Target: Dihydrodipicolinate synthase family protein

Target sequence: MSAVRAGISGIMLPTVFPSLDHALPVLWDHVRRRPVRAAHRDFIRLCIGPGGGDGVAECLSRGGRWSVTLYIGDMTDWTAHPITITTRHAP

Starting antibody Fv, numbered sequentially along each chain: VH: QVQLQQSGPRLVRPSQTLSLTCAISGDSISSDQILWSWIRQSPSRGLEWLGRTQYNSVWLNDYAVSVKSRITVNPDTSRNQFTLQLNSVTPEDTALYYCARLPFPPLFGEKDYWGQGTLVTVSS VL: QSALTQPASVSGSPGQSITISCTGTSSDFENLYLVSWYQQHPDKAPKVLLYDVSQRASGVSSRFSGSKSGNTASLTISGLQAEDQADYHCSSLASPYRYVFGGGTKLTVL

Structure prediction before any mutation:
């Protein structure tokens, strides 16, 4: 299991974890309690929540930097917070 | 204005490979968070999403389970286009094929853009 | 066949309201995610009407509305007009990056 670096801009400082399996629960815990639209929360849960992570793992296995933007708030008053996961040694 | 222009043969023999091309203008195939997709439509199955290529720092692909063993979708960054290859076709692959630019996730009402459609007949 | 079931056809008279359903057909679709609705006129590509269950795409009339309960999403068209005669398709996510479509519904305006 490769170490990963994960963060959420403005929410969780970039942090190194021993593996993706260690990072995902921490990321999801930061997201699940935020005031986000239900469909957006459901989408993020599919990506990084319980039972998720396959798409992230595929991206990392190809040397990629996985990212999706978290939108906190509603349709008219929201802030954007990119979620980013890389291998620890990615450029 | 984003436009998708399709090209490729309209008649393909059974067991051969169906190949289609989708040329993109008004956007870059390397745009982030876009699913560059192939979708087909037939009277018996309606709309069927087949697969996509996507740039997220690297190229990622995903395919519908029904065709996963036979399909490839490839980006071509130098020509700003993407292709569909569907191997070992049968008459059941006869359909109207669309390429599409699907913003993902579609959270802010961004438009889909679709190609003009290519009717492909698989027949001997 | 389709992971999402829609009625094959519906009809209505001008001025009436009609509703088209979209229902998940397996355990994989007990909850529908990021439901979109598309309108397709003859010989044209589909265009998105609604996304995220109930949000109208830019330029779409408020006569189009959407809702969801469990594994069933609904599109309602109020004040039916002749130009609403078209095929209507729903979609949902099967996984973070894979869409599925319903079988489509032909709406006839009488």
């Amino acid at each position: 299991m490769s170490a990963v670096r994960a963060g959420i801009s403005g929410i969780m400082l970039p942090t190194v974890f021993p593996s993706l399996d260690h990072a995902l629960p921490v990321l999801w815990d930061h997201v699940r309690r935020r005031p986000v639209r239900a469909a957006h929360r459901d989408f993020i849960r599919l990506c990084i929540g319980p039972g998720g992570g396959d798409g992230v793992a595929e991206c990392l296995s190809r040397g990629g930097r996985w990212s999706v933007t978290l939108y906190i708030g509603d349709m008219t008053d929201w802030t954007a917070h990119p979620i980013t996961i890389t291998t620890r040694h990615a450029p | 204005q984003v436009q998708l222009q399709q090209s490729g043969p309209r008649l393909v023999r059974p067991s051969q490979t169906l190949s289609l091309t989708c040329a993109i203008s008004g956007d870059s195939i390397s745009s982030d968070q876009i699913l560059w997709s192939w979708i087909r439509q037939s009277p018996s199955r309606g709309l069927e999403w087949l697969g996509r290529t996507q740039y997220n720092s690297v190229w990622l692909n995903d395919y519908a389970v029904s065709v996963k063993s036979r399909i490839t979708v490839n980006p071509d960054t130098s020509r700003n286009q993407f292709t569909l290859q569907l191997n070992s076709v049968t008459p059941e692959d006869t359909a109207l094929y669309y390429c599409a630019r699907l913003p993902f996730p579609p959270l802010f009402g961004e438009k889909d853009y679709w190609g003009q459609g290519t009717l492909v007949t698989v027949s001997s | 066949q389709s992971a999402l079931t829609q009625p094959a056809s519906v009809s209505g008279s001008p001025g009436q309201s009609i509703t088209i359903s979209c229902t998940g057909t397996s355990s994989d679709f007990e909850n529908l995610y990021l439901v979109s609705w598309y309108q397709q006129h003859p010989d044209k590509a589909p265009k998105v009407l609604l996304y995220d269950v109930s949000q109208r795409a830019s330029g779409v009339s408020s006569r189009f509305s959407g809702s969801k309960s469990g594994n069933t999403a609904s599109l309602t068209i109020s004040g039916l007009q002749a130009e609403d005669q078209a095929d209507y398709h729903c979609s949902s996510l099967a996984s973070p990056y894979r869409y599925v479509f319903g079988g489509g519904t032909k709406l006839t305006v009488l």

All structures and outcomes described here come from computation, and none has been measured in an experiment.

## Candidate 1

Q: Heavy-chain F108 rests against target Y71 and W78, and light-chain P96 against target L46 and C47. What happens with F108→Y and P96→G?

A: The candidate scores below the starting template and cannot be placed reliably on the target. An added hydroxyl may suit the aromatic patch poorly, or glycine may loosen a loop that proline stiffens.

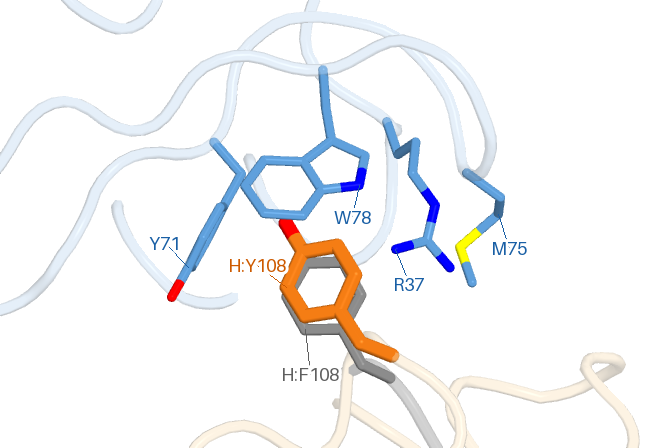
Heavy-chain F108→Y, with the old side chain gray, the new one orange and target R37, Y71, M75 and W78 blue. Throughout, dashed lines are the polar contacts of just the one model drawn; the discussion ignores those that don't recur across predictions.

## Candidate 2

Q: Heavy-chain S57 hydrogen-bonds to the backbone of target R65, while light-chain Y33 lies against target D42 and L46. How do S57→T and Y33→F fare?

A: They are predicted to weaken binding. Both are chemically modest replacements, but without a dependable model of the complex the cause stays unclear.

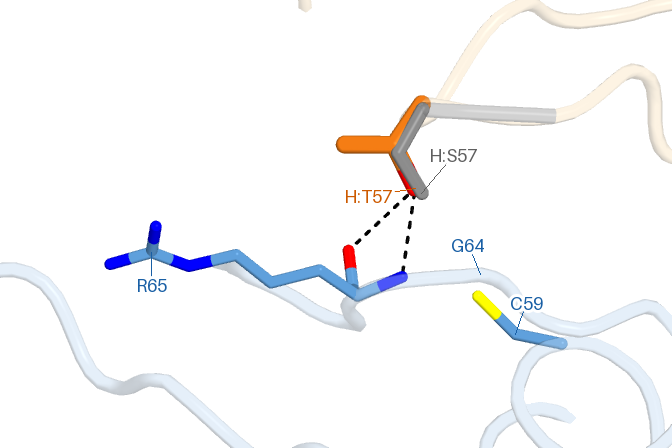
Heavy-chain S57→T beside target C59, G64 and R65.

## Candidate 3

Q: What if light-chain Y33→F, at the contact with target D42 and L46, comes with light-chain Y97→W, where the tyrosine grazes target W66?

A: The predicted effect is neutral, and the template stays. F33 keeps D42 but loses L46, and W97 still only brushes W66. The hydroxyl at position 33 seems dispensable.

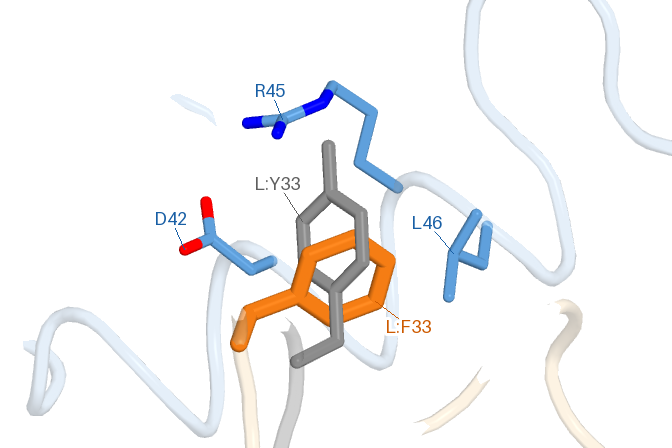
Light-chain Y33→F near target D42, R45 and L46.

## Candidate 4

Q: Heavy-chain L60, in CDR-H2, sits against E58 and C59 on a target helix. What does L60→Y do?

A: It gives a far poorer predicted binder, with no well-defined position on the target. The site may lack room for a long, rigid side chain.

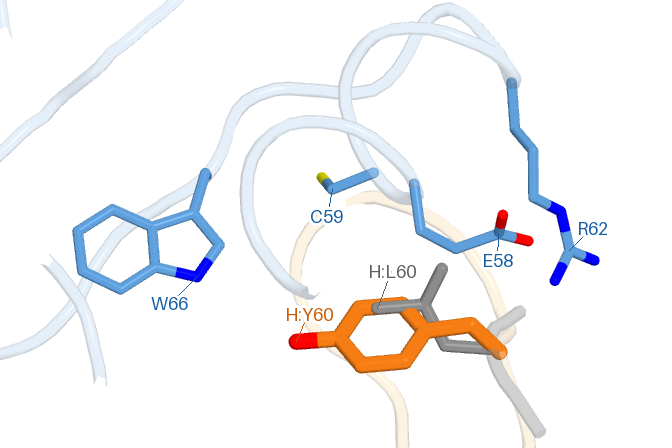
Heavy-chain L60→Y with target E58, C59, R62 and W66.

## Candidate 5

Q: How does heavy-chain L60→F, a ring without the hydroxyl, do at the same contact with target E58 and C59?

A: It scores far below the template, again with uncertain placement. This points to the ring's size or shape as the difficulty, more than to tyrosine's polarity.

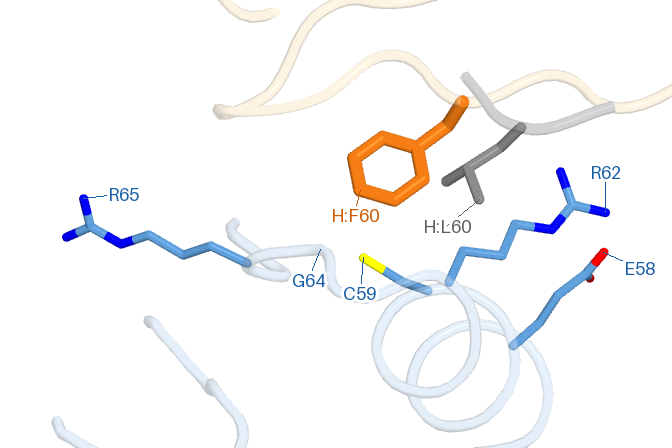
Heavy-chain L60→F near target E58, C59 and R62.

## Candidate 6

Q: Heavy-chain Q33 skims target S67 and V68. What comes of Q33→L together with heavy-chain L60→W, opposite target E58 and C59?

A: The pair ranks far worse and yields no trustworthy complex. Q33→L may contribute, but the result fits the other aromatic replacements of L60.

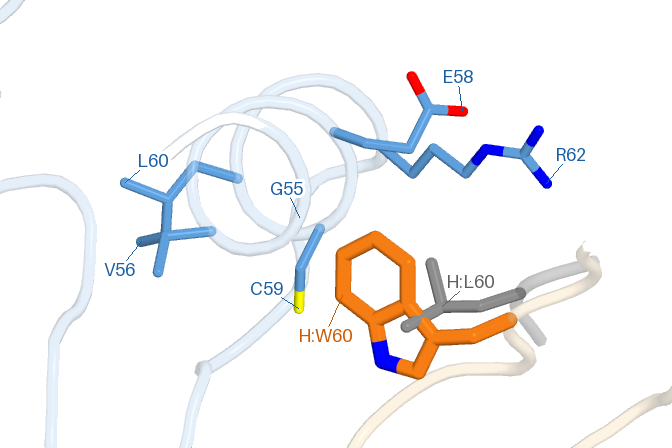
Heavy-chain L60→W, laid onto the template's pose, near target E58, C59 and R62.

## Candidate 7

Q: Light-chain Y33 meets target D42 and L46, and light-chain Q55 just reaches target M75. What is the effect of Y33→I and Q55→E?

A: This is a better predicted binder and becomes the template. I33 keeps both contacts, and E55 settles against M75. A compact aliphatic side chain may fit the target helix better than a ring, though this pair alone cannot assign the credit.

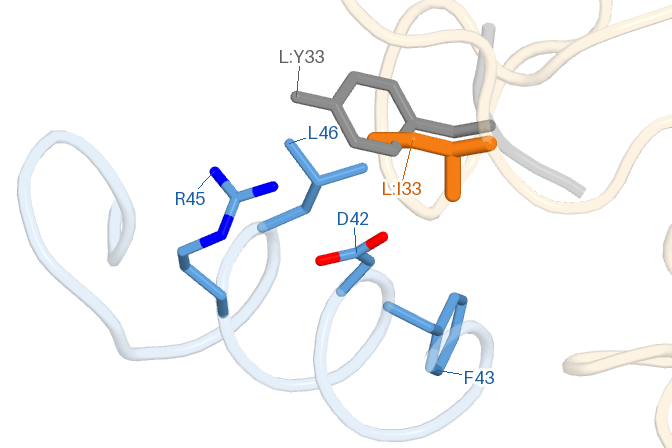
Light-chain Y33→I beside target D42, F43, R45 and L46.

## Candidate 8

Q: Heavy-chain L107, in CDR-H3, leans on target H40 and Y71, and its backbone hydrogen-bonds to target R37. How does L107→Q compare?

A: It scores above the template and is carried forward. Q107 itself only grazes R37, but heavy-chain P105 now meets H40 and Y71, and heavy-chain Q33 hydrogen-bonds to target S67. The benefit is probably indirect, with the loop reseating once leucine is gone.

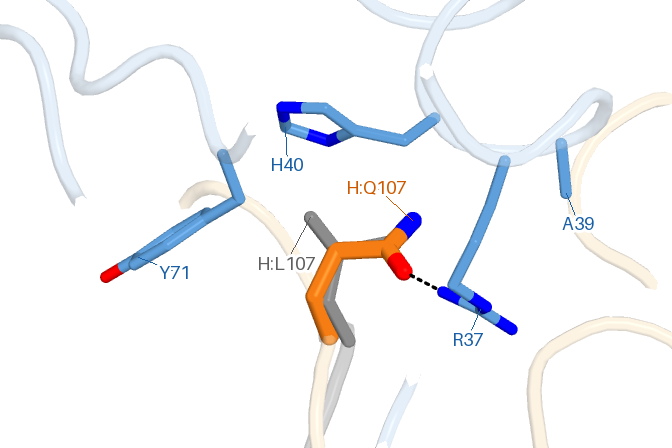
Heavy-chain L107→Q among target R37, A39, H40 and Y71.

## Candidate 9

Q: Heavy-chain F108 now contacts target Y71, M75 and W78, and its neighbour G109 brushes M75. What follows from F108→E and G109→Y?

A: The predicted effect is strongly negative. Neither new residue holds a lasting contact, and the heavy chain loses hydrogen bonds to target S67 and packing with target V68. A carboxylate likely suits this nonpolar patch poorly, and replacing glycine may also strain the loop.

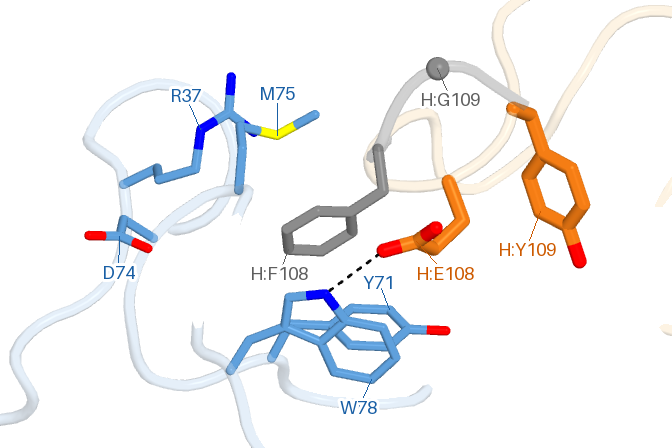
Heavy-chain F108→E and G109→Y with target Y71, M75 and W78.

## Candidate 10

Q: Light-chain I33 touches target D42 and L46. What happens when I33→Y restores the starting residue?

A: The candidate ranks far worse, which shows that isoleucine matters in this template. Y33 reaches the same residues, yet heavy-chain Q33 and N56 lose hydrogen bonds to target S67, and heavy-chain F104 leaves target V68. The larger ring may shift how the whole antibody sits.

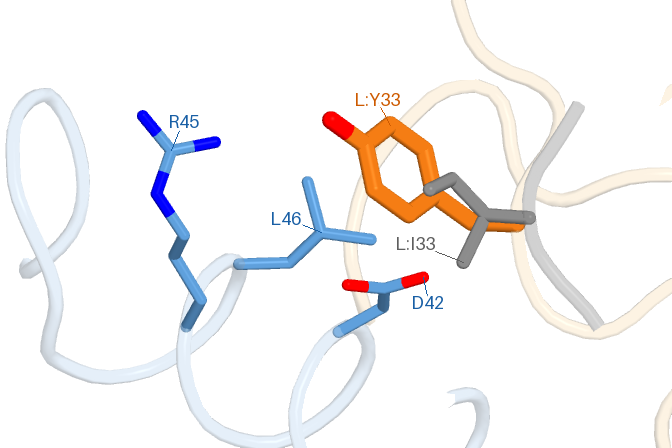
Light-chain I33→Y near target D42, R45 and L46.

## Candidate 11

Q: Heavy-chain S57 bonds to the backbone of target R65, whereas heavy-chain N61 has no consistent target partner. How do S57→T and N61→S rank?

A: They rank far worse than the template. T57 keeps the bond, but heavy-chain Q33 and N56 lose bonds to target S67, and N56 leaves target W66. Threonine's methyl may disturb the fit along this strand, in line with candidate 2, although neither candidate tests it alone.

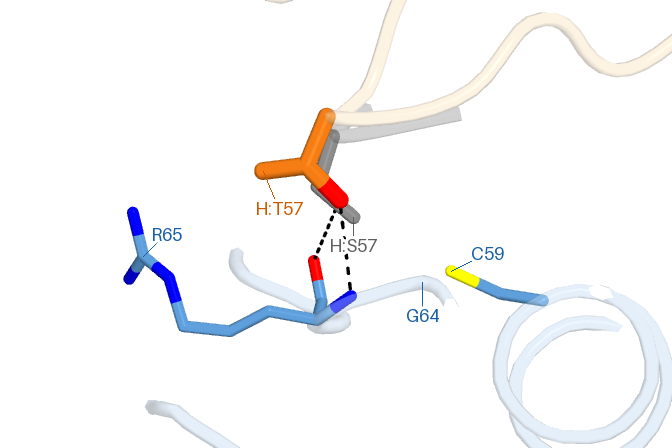
Heavy-chain S57→T with target C59, G64 and R65.

## Candidate 12

Q: Heavy-chain P105 nestles among target H40, F43, V68 and Y71, and light-chain P96 meets target F43, L46 and C47. What do P105→Y and P96→F bring?

A: The result is a poorer predicted binder. Y105 keeps its partners and adds a hydrogen bond to the backbone of target T69, but F96 trades its own for target G55. Heavy-chain contacts with target W66 and S67 also go, and these losses plausibly outweigh the gains.

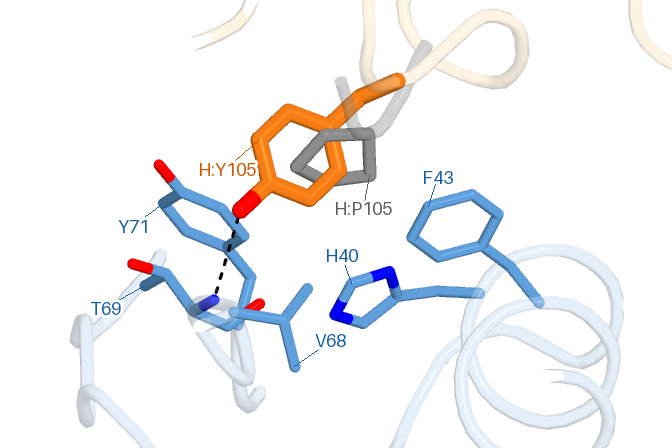
Heavy-chain P105→Y among target H40, F43, V68, T69 and Y71.

## Candidate 13

Q: Heavy-chain F104 lies against target F43 and V68, while light-chain V53 makes no regular contact. What about F104→P with V53→D?

A: The pair is predicted to strengthen binding and joins the template. The new residues' own contacts do not explain this: P104 has no stable partner, and D53 sits near target D42, another negative charge. Elsewhere, heavy-chain P106 gains target H40 and Y71, and light-chain L34 gains D42, although some contacts with target W66 and S67 go. Proline may hold CDR-H3 in a useful shape, but neither replacement is tested separately.

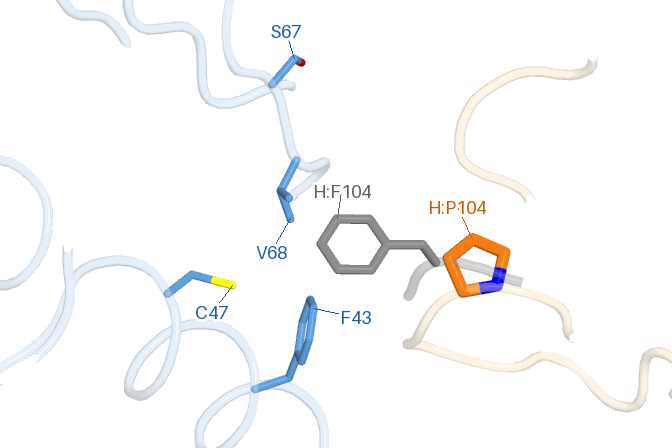
Heavy-chain F104→P near target F43, C47, S67 and V68.

## Candidate 14

Q: Light-chain D52 forms a salt bridge with target R37 and touches target A39, and light-chain E55 rests on target M75. How do D52→Q and E55→L fare?

A: The candidate scores below the template. Q52 hydrogen-bonds to R37, and L55 contacts both R37 and M75. These neutral contacts probably do not make up for the lost charge pair.

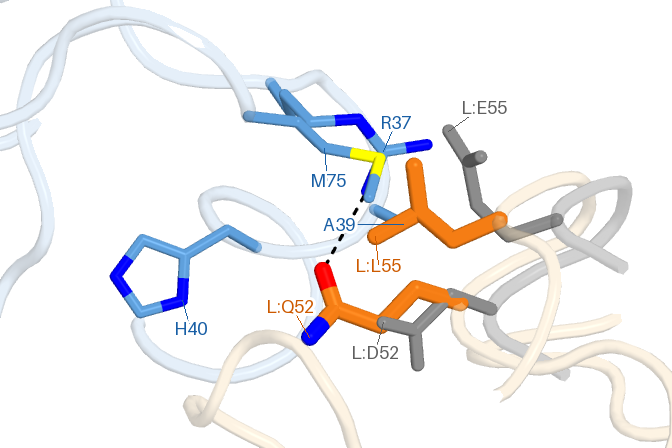
Light-chain D52→Q and E55→L with target R37, A39, H40 and M75.

## Candidate 15

Q: What results from heavy-chain S57→D, at the bond to the backbone of target R65, plus light-chain D52→L, at the salt bridge to target R37?

A: The predicted effect is negative. D57 keeps the bond and adds contact with target G64, while L52 touches target A39 and M75 but cannot pair with R37. Since the heavy chain gains hydrogen bonds elsewhere, the missing salt bridge is the likelier cause.

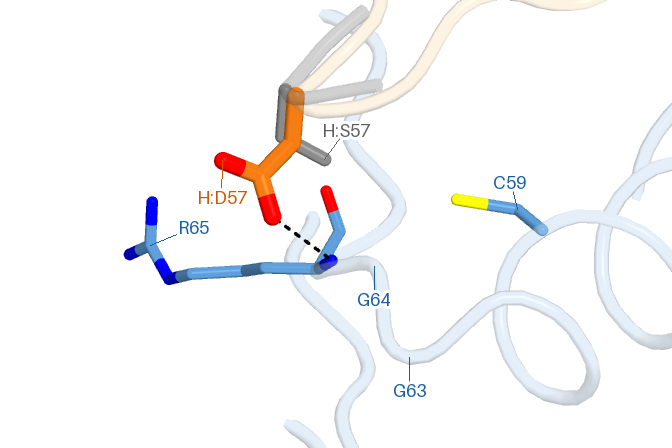
Heavy-chain S57→D beside target C59, G63, G64 and R65.

## Candidate 16

Q: Heavy-chain F108 covers target Y71, M75 and W78. What does F108→W do?

A: Predicted binding is about unchanged, so the template keeps phenylalanine. W108 meets the same residues, suggesting that the patch accepts a larger ring without rewarding it.

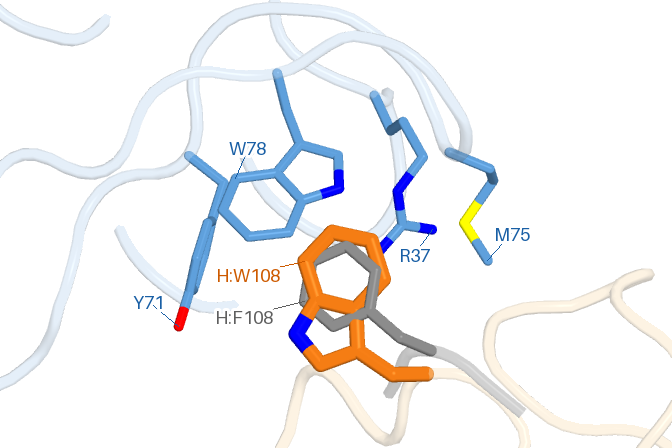
Heavy-chain F108→W with target R37, Y71, M75 and W78.

## Candidate 17

Q: Light-chain P96, in CDR-L3, sits against target L46 and C47. How does P96→Q compare?

A: It is predicted to weaken binding. Q96 keeps C47 but loses L46. Proline's compact, nonpolar ring likely suits this helix surface and steadies the loop, which also fits the candidates carrying glycine or phenylalanine here.

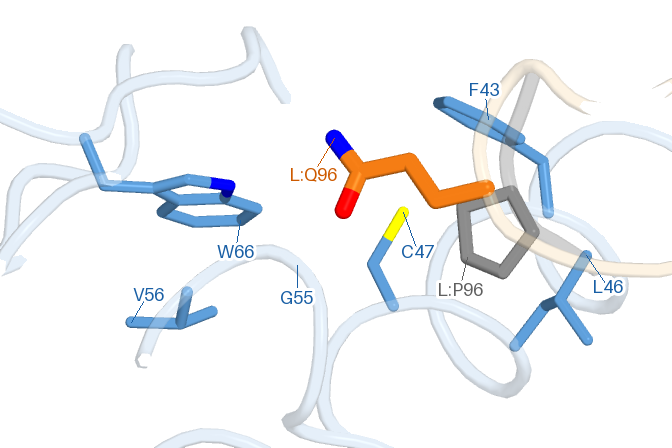
Light-chain P96→Q near target F43, L46 and C47.

## Candidate 18

Q: Light-chain E55 contacts target M75, and light-chain S95 lightly touches target L46. What is the effect of E55→R and S95→Y?

A: This is a far poorer predicted binder, and the template stands. R55 keeps M75 and Y95 hydrogen-bonds to target D54, while light-chain L34 loses target D42. These contacts hardly explain so large a drop. Arginine may be repelled by nearby target R37, or tyrosine may displace CDR-L3.

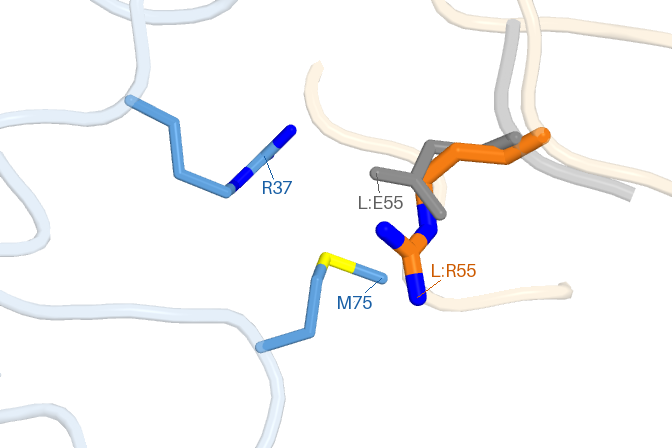
Light-chain E55→R beside target R37 and M75.

## What the predictions favor

Candidate 13 is the best design overall, ranking far better than the start, with a confidently modelled interface. It carries heavy-chain F104→P and L107→Q, and light-chain Y33→I, V53→D and Q55→E.

Final sequence: VH: QVQLQQSGPRLVRPSQTLSLTCAISGDSISSDQILWSWIRQSPSRGLEWLGRTQYNSVWLNDYAVSVKSRITVNPDTSRNQFTLQLNSVTPEDTALYYCARLPPPPQFGEKDYWGQGTLVTVSS VL: QSALTQPASVSGSPGQSITISCTGTSSDFENLILVSWYQQHPDKAPKVLLYDDSERASGVSSRFSGSKSGNTASLTISGLQAEDQADYHCSSLASPYRYVFGGGTKLTVL

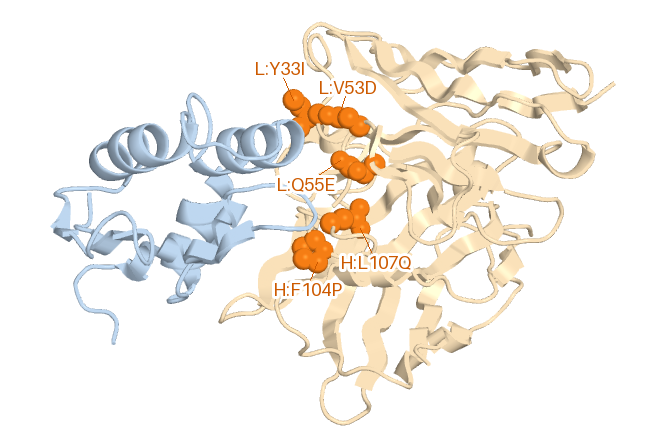
The whole final complex, with the target pale blue, the binder pale orange and side chains that differ from the start as orange spheres.

Along the target helix from A39 to C47, the predictions favor mostly compact, nonpolar side chains: light-chain I33, L34, L93 and P96, and heavy-chain P105. The target patch of Y71, M75 and W78 suits a hydrophobic aromatic at heavy-chain 108, either F or W. Nearby, heavy-chain P104 and Q107 appear to serve loop shape, with P106 lying against target H40 and Y71.

Among polar contacts, the models favor an acid at light-chain 52 to pair with target R37, and the final complex also pairs light-chain K68 with target D42. Heavy-chain Q33, N56 and a small S57 supply hydrogen bonds to the target backbone at S67 and R65, while heavy-chain L60 gives an aliphatic contact with target C59.

The clearest things to avoid are aromatic rings at heavy-chain 60, tyrosine at light-chain 33 and giving up light-chain P96. With less certainty, because the evidence comes from paired replacements, the predictions also disfavor a neutral residue at light-chain 52, arginine at light-chain 55, threonine at heavy-chain 57 and an acid at heavy-chain 108.